Researcher: The target is signal recognition particle 19 kDa protein from Thermoprotei, possibly a single domain of it.
Target sequence: MNFFPKRILWLSYFDPNIPRRLGRRIPKKSLIRRPRPEEILEACKSLGIKCEINKEKRYPRLWYQESFMITAYYDGKKTELIKSLLKILQNIIRK
Starting nanobody, numbered sequentially along the chain: EVQLVESGGGLVQAGGSLRLSCVASGITVSDNYLAWYRQPPGNERDWVATIGGGLINYADSVKGRFTVSRDNAKNTLYLQMNSLEPEDTATYYCWDIDHKIWGQGTLVTVSS

This is the structural model for those sequences.
């Protein structure tokens, strides 16, 4: 059975329009806009990672914005996961 | 122009091993996200493994038996397949996630 650790991510990690203190975890200019939840799921699928979106959970510092919780099942470092997801998102959201 | 050329497929008995190669041109394998897919006869392409950045990930059905790796000097992606089973019979494709380019595929047949 799958015993992959859960990695909790937030959509705000990938939002170029917020400051790092409010949750951004990517370089400011690395995306042109905040990804949609379905684009996160597409990126996960491209990497072979099972991901789940929970729209009922809000990022505490941005409770009034759409900043959904993402559960990713990944047996590696969270920073590697964020970097890899960003790379695929750049392909999905490119101009 | 990005091109991917797979090789190393063939007929092998169950329990055997095979190494597939995917030679890339127009990209550098170390700078890109690449994947192996396979298409069993009469079925759709299934994801097998991904490598890119510091990430390596495998489908559950191949974990522990298959290993993906890169040789940057030869600009080549490898898939080492051990403990092969008849269910592994498929055409194996290299996929460039960044450029959305497929290779032509290489056929692997595993006999019982």
């Amino acid at each position: 059975m799958n015993f992959f650790p859960k990695r909790i991510l937030w959509l705000s990690y990938f939002d170029p329009n917020i400051p790092r203190r409010l949750g951004r975890r990517i370089p400011k200019k690395s995306l042109i806009r905040r990804p949609r939840p379905e684009e996160i799921l597409e990126a996960c699928k491209s990497l072979g990672i099972k991901c789940e979106i929970n729209k009922e959970k809000r990022y505490p510092r941005l409770w009034y914005q759409e900043s959904f919780m993402i559960t990713a099942y990944y047996d590696g470092k969270k920073t590697e996961l964020i970097k890899s997801l960003l790379k695929i998102l750049q392909n999905i959201i490119r101009k | 122009e990005v091109q991917l050329v797979e090789s190393g497929g063939g007929l092998v008995q169950a329990g055997g091993s095979l190494r597939l190669s995917c030679v890339a041109s127009g990209i550098t394998v170390s700078d890109n996200y690449l994947a192996w897919y396979r298409q069993p006869p009469g079925n759709e392409r299934d994801w097998v493994a991904t490598i890119g950045g510091g990430l390596i990930n495998y489908a559950d059905s191949v974990k522990g038996r298959f290993t993906v790796s890169r040789d940057n000097a030869k600009n080549t992606l490898y898939l080492q397949m051990n403990s092969l089973e008849p269910e592994d019979t498929a055409t194996y494709y290299c996929w460039d996630i960044d450029h959305k380019i497929w290779g032509q595929g290489t056929l692997v047949t595993v006999s019982s």

Modeller: Structures and mutation effects alike are computed, the effects from interface scores; nothing here is measured in an experiment.

Researcher: The first step combines Y33I in CDR1, N57A in CDR2 and I97R in CDR3. How does it compare with the starting design, our first reference?

Modeller: Predicted binding is much reduced, so the reference stays. There, the binder's Tyr33 packs against the target's Leu47, Ser84, Lys87 and Ile88 and hydrogen-bonds to Ser84. Asn57's side chain bonds to the backbone of Leu47 and Gly48, while Ile97 packs on Ile88 and its backbone bonds to Asn91. The triple mutant gives no trustworthy pose, so its contacts can't be read. Arginine's charge may suit greasy Ile88 poorly, but the three effects are not separated.

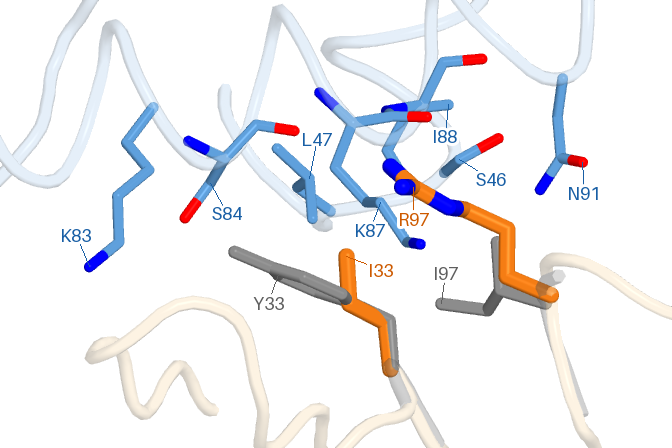
Y33I and I97R, old side chains gray and new ones orange, laid onto the earlier pose beside target residues in blue, including Leu47, Ser84, Ile88 and Asn91. Dashes in these pictures mark polar contacts in a single prediction; some don't hold up in repeat predictions, and the text doesn't count them.

Researcher: What does I97Y do alone, swapping CDR3's aliphatic side chain for a larger aromatic one?

Modeller: It is far inferior by the score, and the reference is kept. Ile97 starts out packed on the target's Ile88, with its backbone bonded to Asn91; with tyrosine, the modelling settles on no dependable arrangement. Tyrosine's extra bulk and polar hydroxyl are a plausible cause.

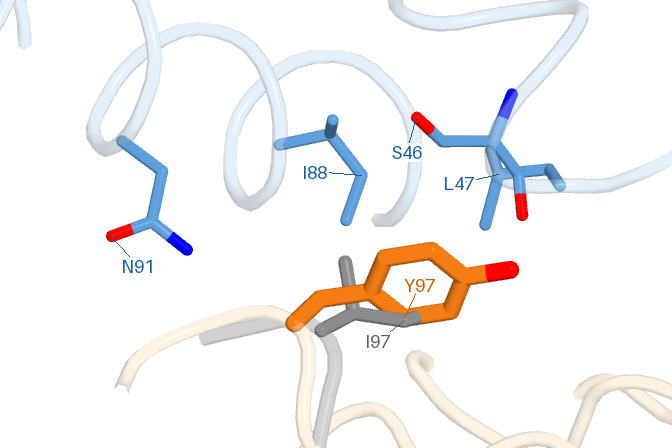
I97Y laid onto the earlier pose, near the target's Ser46, Leu47, Ile88 and Asn91.

Researcher: Next come L55F in CDR2 and D98E in CDR3. One adds an aromatic ring, the other lengthens an acid.

Modeller: Predicted binding is improved, and both mutations enter the reference. Leu55 touches the target's Leu47, Tyr74 and Ser84; Phe55 keeps these and adds Ile49. Asp98 has hydrogen bonds to Asn91, whereas Glu98 packs on Asn91 and forms a salt bridge with Lys87. Binder residues Thr50 and Gly54 also gain hydrogen bonds, to the backbone of Ser46 and to Glu80. The wider contact may help, though the pair can't be split.

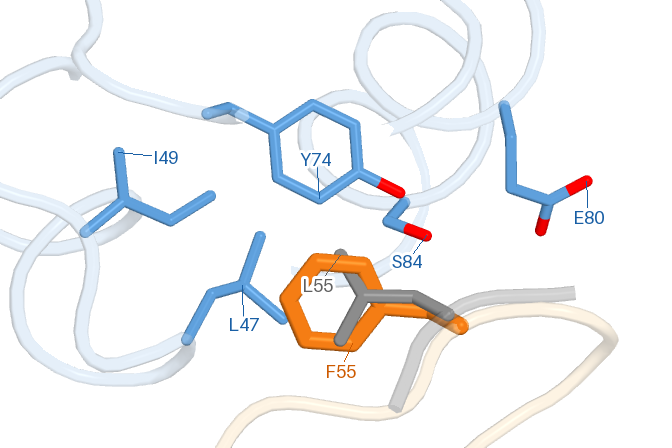
L55F beside the target's Leu47, Ile49, Tyr74, Glu80 and Ser84.

Researcher: With Phe55 and Glu98 in place, what about N57D, which trades an amide for an acid of similar size?

Modeller: It is expected to hurt badly, and the reference stands. Asn57's side chain bonds to the backbone of the target's Leu47 and Gly48, but the aspartate version yields no pose worth interpreting. Since size hardly changes, the new negative charge is the likely problem.

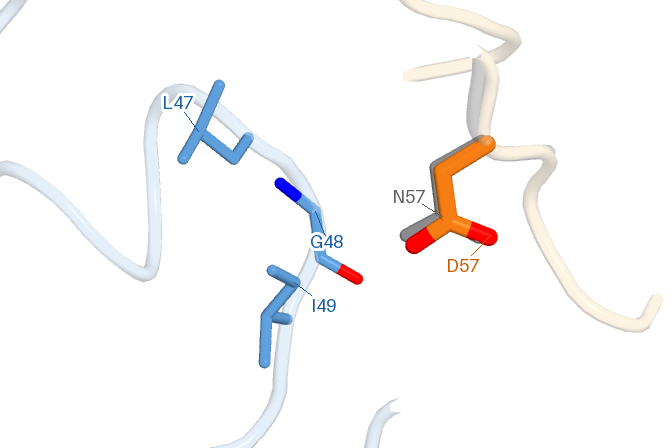
N57D laid onto the earlier pose, near the target's Leu47, Gly48 and Ile49.

Researcher: The next step is F55L, E98Q and H99N. It restores the starting leucine, neutralises residue 98 and changes its CDR3 neighbour.

Modeller: This is superior by the score, so Leu55, Gln98 and Asn99 all carry forward. Leu55 keeps the target's Tyr74 and Ser84 but gives up Leu47 and Ile49. Gln98 loses the salt bridge with Lys87; it still packs on Asn91 and gains a backbone hydrogen bond to it. Residue 99 has no steady target contact before or after, and Thr50 loses its bond to Ser46's backbone. The contacts don't explain the gain, which belongs to the trio.

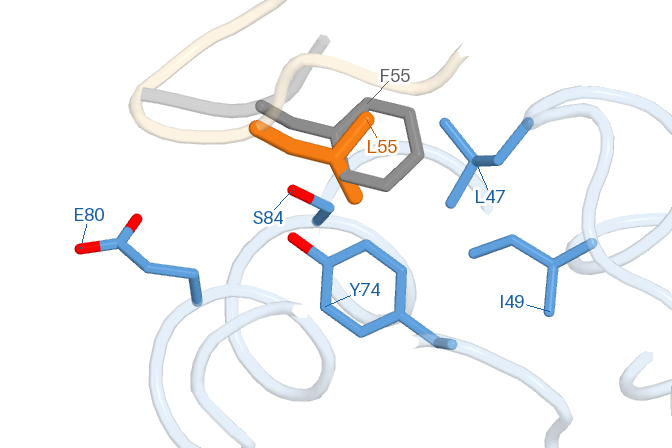
F55L beside the target's Leu47, Ile49, Tyr74, Glu80 and Ser84.

Researcher: Now Y33K, L55R and I56L, which put two positive charges into the CDR1 and CDR2 surface. How do they fare?

Modeller: Predicted binding is much reduced; nothing is carried over. Tyr33 holds the target's Leu47, Ser84, Lys87 and Ile88, Leu55 packs on Tyr74 and Ser84, and Ile56 only grazes Tyr74. No credible pose emerges for the mutant. A lysine at 33 would sit near the target's Lys87, so charge repulsion may contribute, but the mutations are not isolated.

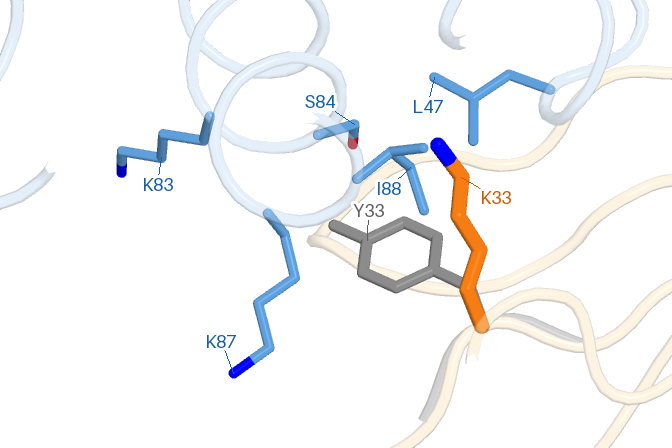
Y33K laid onto the earlier pose, near the target's Leu47, Lys83, Ser84, Lys87 and Ile88.

Researcher: What of Y33N, T50S and G52R? The first two shrink side chains, and the third adds a large charged one.

Modeller: The combination is far inferior by the score, leaving the reference as it was. Besides Tyr33's contacts, it alters Thr50, which packs on the target's Leu47, and Gly52, which lies lightly against Ser84. The model can't place this variant with confidence. Asparagine lacks tyrosine's aromatic ring, a possible loss at Leu47 and Ile88, but blame can't be divided.

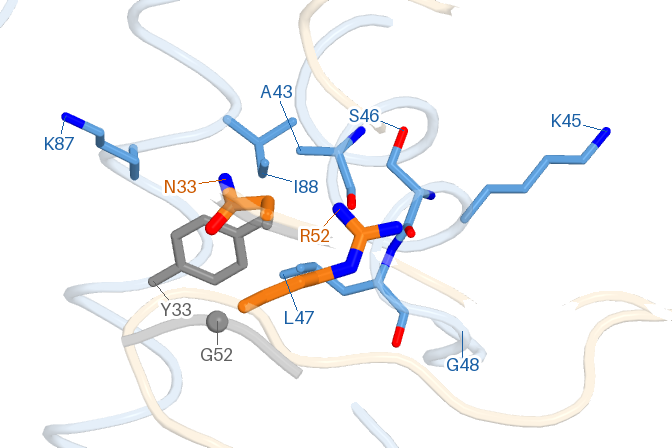
Y33N and G52R laid onto the earlier pose, with target residues including Ser46, Leu47, Lys87 and Ile88.

Researcher: G52S tests that glycine alone, with a much smaller side chain.

Modeller: Even so, it is expected to hurt badly, and Gly52 remains. The glycine makes only slight contact with the target's Ser84, yet the serine variant has no reliable pose. Any side chain here may be too much, which would also fit the arginine combination.

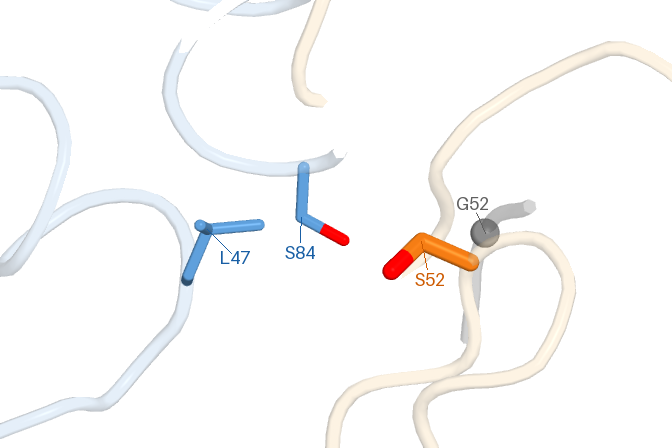
G52S beside the target's Leu47 and Ser84.

Researcher: And K100M in CDR3, which removes a positive charge but keeps a long side chain?

Modeller: Predicted binding is reduced, though less drastically, so Lys100 stays. Lys100 brushes the target's Glu42, while Met100 has no lasting target contact. Losing a positive charge near an acid is a reasonable explanation.

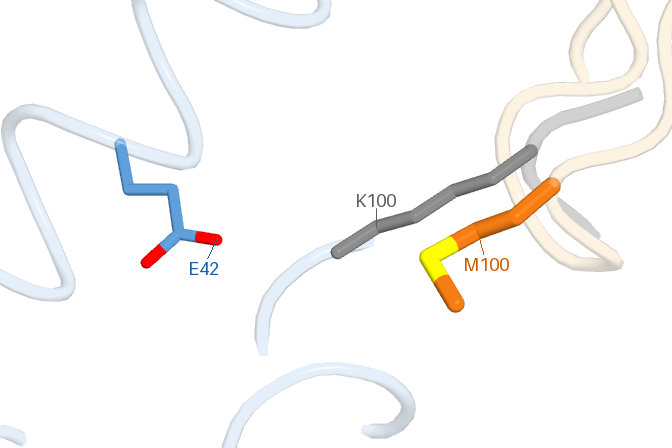
K100M beside the target's Glu42.

Researcher: Y33N returns, this time with I56A, which trims a CDR2 side chain.

Modeller: The pair is far inferior by the score, and the reference is unchanged. Tyr33 again stands to lose its packing on the target's Leu47, Ser84, Lys87 and Ile88 and its hydrogen bond to Ser84; Ile56 merely skims Tyr74. The mutant's pose is too uncertain to read. Tyr33's larger role makes its loss the likelier cause, but this step doesn't prove it.

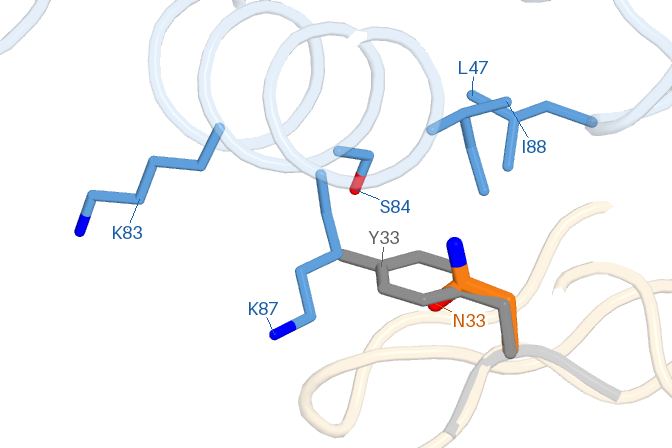
Y33N laid onto the earlier pose, near the target's Leu47, Lys83, Ser84, Lys87 and Ile88.

Researcher: What happens with N57V, which exchanges a polar CDR2 side chain for a compact greasy one?

Modeller: It is expected to help, and Val57 joins the reference. Asn57 bonds to the backbone of the target's Leu47 and Gly48 and packs on Tyr74. Val57 gives up those bonds, keeps Tyr74 and adds Ile49. Greasy contact with these two residues seems to outweigh the lost hydrogen bonds.

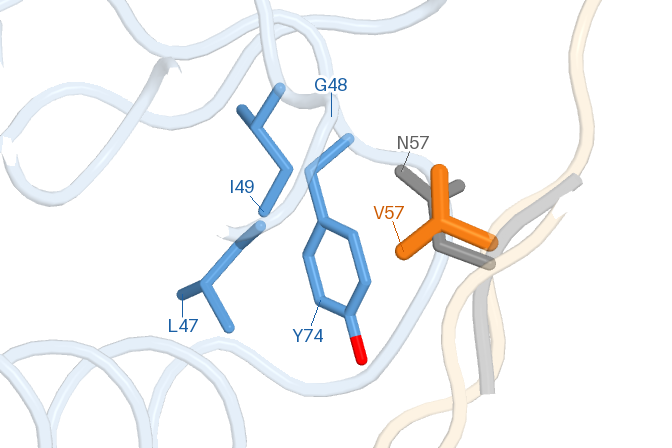
N57V beside the target's Leu47, Gly48, Ile49 and Tyr74.

Researcher: Next, T50F, Q98Y and K100D: two larger aromatics and a reversed charge.

Modeller: Predicted binding is much reduced, so none is kept. In the reference, Thr50 packs on the target's Leu47 and its side chain bonds to that residue's backbone; Gln98 packs on Asn91 and has a backbone bond to it; Lys100 has no steady contact. The variant's placement is unresolved. Added bulk at 50 and 98 may be hard to fit, but no single mutation can be blamed.

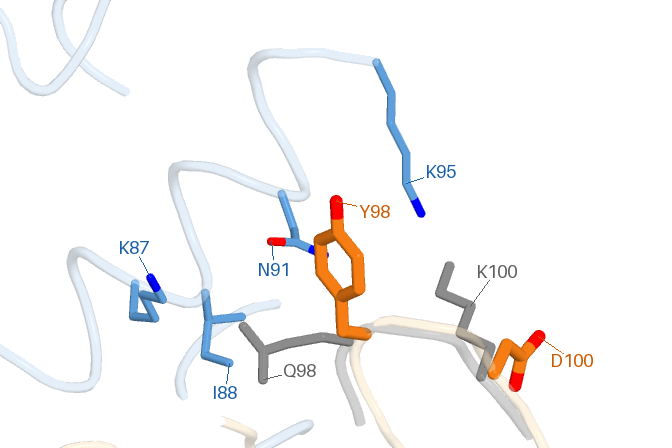
Q98Y and K100D laid onto the earlier pose, near the target's Lys87, Ile88, Asn91 and Lys95.

Researcher: Y33F, L55Q and I56T come together. The first removes only a hydroxyl; the others make CDR2 more polar.

Modeller: They are far inferior by the score, and the reference holds. Phe33 can't make Tyr33's side-chain hydrogen bond to the target's Ser84, and Gln55 replaces a leucine that packs on Tyr74 and Ser84. Ile56 has only a marginal touch on Tyr74. Without a confident pose, the lost hydroxyl and the added polarity both remain candidates.

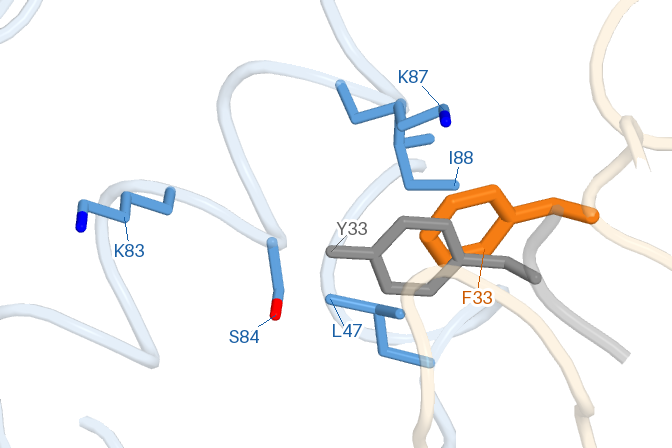
Y33F beside the target's Leu47, Lys83, Ser84, Lys87 and Ile88.

Researcher: What about V57N, Q98E and N99D, which restore two earlier residues and add another acid?

Modeller: The set is expected to hurt badly and is dropped. Val57 packs on the target's Ile49 and Tyr74; Asn57 instead bonds to Gly48's backbone. Glu98 keeps a backbone bond to Asn91 but packs on Lys87, residue 99 still lacks steady contact, and Leu55 loses Ser84. Less greasy packing may matter, but the contacts don't account for so large a drop.

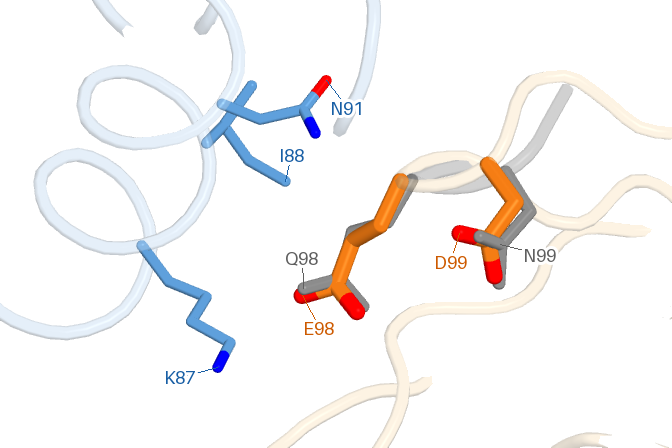
Q98E and N99D beside the target's Lys87, Ile88 and Asn91.

Researcher: I97Q puts a polar amide at a position we've seen before. Does it work alone?

Modeller: No, predicted binding is much reduced, and Ile97 stays. In the current reference, Ile97 packs on the target's Ser46 and Leu47. Gln97 hydrogen-bonds to Ser46 and packs on Ser46 and Ile88, while Thr50 loses its bond to Leu47's backbone. A polar side chain probably pays too much to replace greasy packing here.

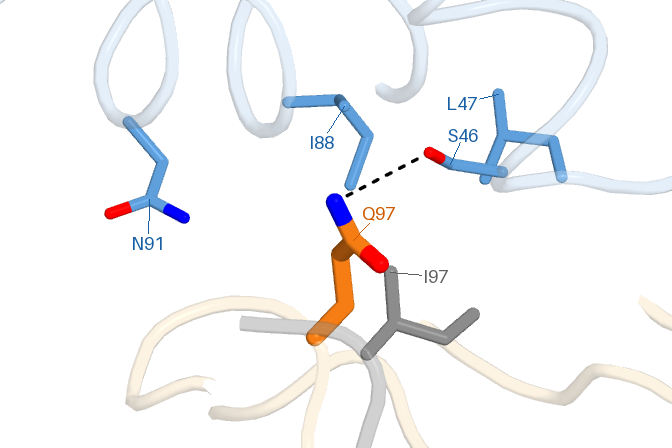
I97Q beside the target's Ser46, Leu47, Ile88 and Asn91.

Researcher: T50F appears again, now with G54Q, so both CDR2 mutations add bulk.

Modeller: The double mutant is far inferior by the score, and the reference remains. Thr50 has its packing and hydrogen bond at the target's Leu47, and Gly54's backbone bonds to Glu80. No well-defined pose replaces them. Crowding is plausible, but the step doesn't say at which position.

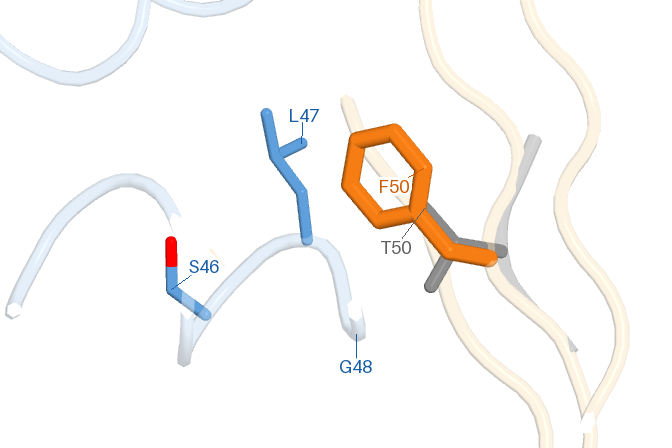
T50F laid onto the earlier pose, near the target's Ser46, Leu47 and Gly48.

Researcher: How about G53K, I56Y and V57M, three larger side chains in CDR2?

Modeller: They are expected to hurt badly, so all three are rejected. Gly53 and Ile56 lie at the fringe, near the target's Glu80 and Tyr74 respectively, while Val57 packs on Ile49 and Tyr74. The prediction offers no firm pose. Too much bulk at once is a fair guess, with the culprit unknown.

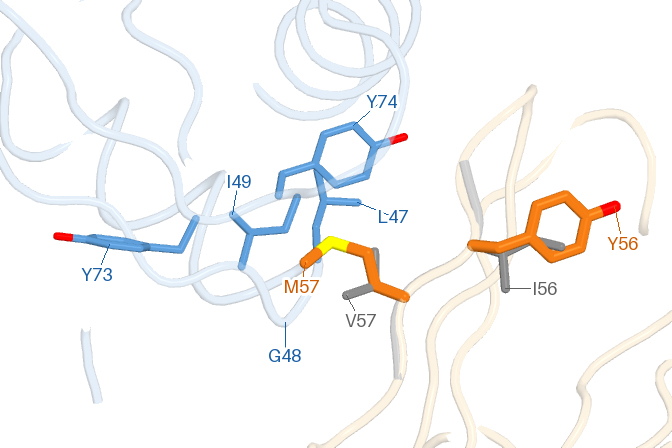
I56Y and V57M laid onto the earlier pose, with target residues including Gly48, Ile49 and Tyr74.

Researcher: G54S adds just a small polar side chain. What changes?

Modeller: Predicted binding is essentially unchanged, so the reference keeps its glycine. Gly54's backbone bond to the target's Glu80 gives way to packing by Ser54 on the same residue, and Leu55 loses Ser84. The small serine seems to be tolerated.

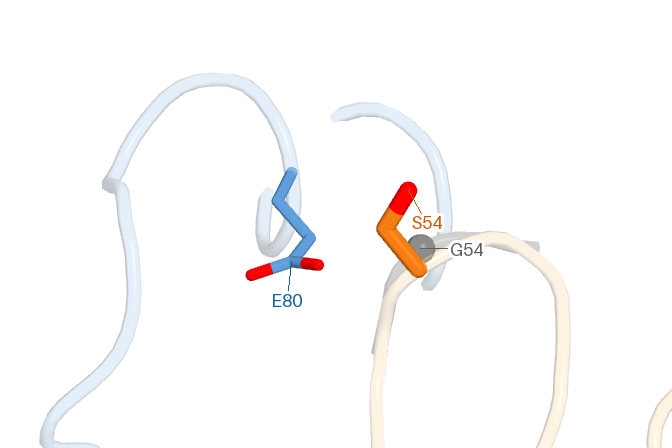
G54S beside the target's Glu80.

Researcher: Finally, L55W places the largest aromatic where leucine sits.

Modeller: It is far inferior by the score, and Leu55 stays. Leucine packs on the target's Tyr74 and Ser84; the tryptophan variant has no pose to rely on. Tryptophan is probably too large, even though phenylalanine was accepted here in an earlier combination.

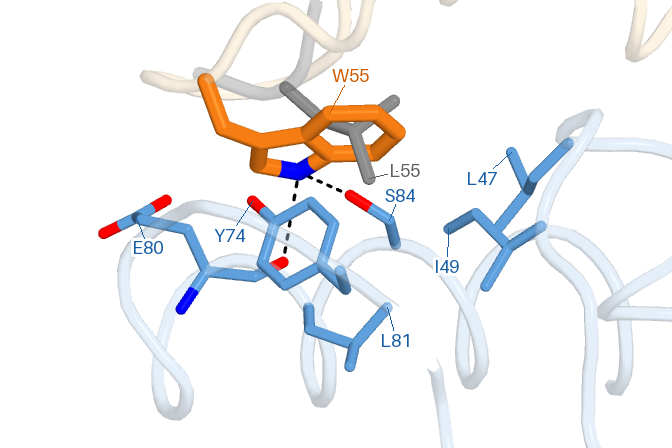
L55W beside target residues including Leu47, Tyr74, Glu80 and Ser84.

Researcher: Which design is best overall?

Modeller: The reference carrying N57V, D98Q and H99N relative to the start, with leucine back at 55. Its predicted binding is far superior to the starting design's.
Final sequence: EVQLVESGGGLVQAGGSLRLSCVASGITVSDNYLAWYRQPPGNERDWVATIGGGLIVYADSVKGRFTVSRDNAKNTLYLQMNSLEPEDTATYYCWDIQNKIWGQGTLVTVSS

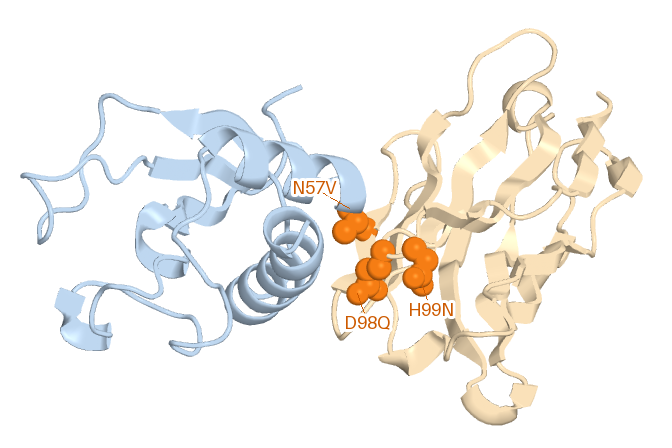
The whole final complex, target pale blue and nanobody pale orange, with side chains that differ from the start as orange spheres.

Researcher: So what does this target want from a binder?

Modeller: The predictions favor a compact, mostly greasy surface against the target's Leu47, Ile49, Tyr74 and Ile88, with polar contacts at its edges. At binder position 97, isoleucine is best supported: tyrosine and glutamine each fail alone. At 57, valine beats asparagine, while aspartate is worse than asparagine, so a small greasy side chain is favored and an acid is best avoided. Leucine suits 55; tryptophan alone hurts, and arginine and glutamine appear only in losing combinations.

Tyr33 combines an aromatic ring with a hydrogen bond to Ser84. Every replacement loses, but always alongside other mutations, so keeping it is prudent rather than proven. The same caution covers Thr50. Gly52 should stay bare, since even serine hurts, whereas Gly54 tolerates serine. Lys100 is preferred to methionine. At 98, glutamine sits in the best design, but glutamate appears in both winning and losing combinations, so its own effect remains open.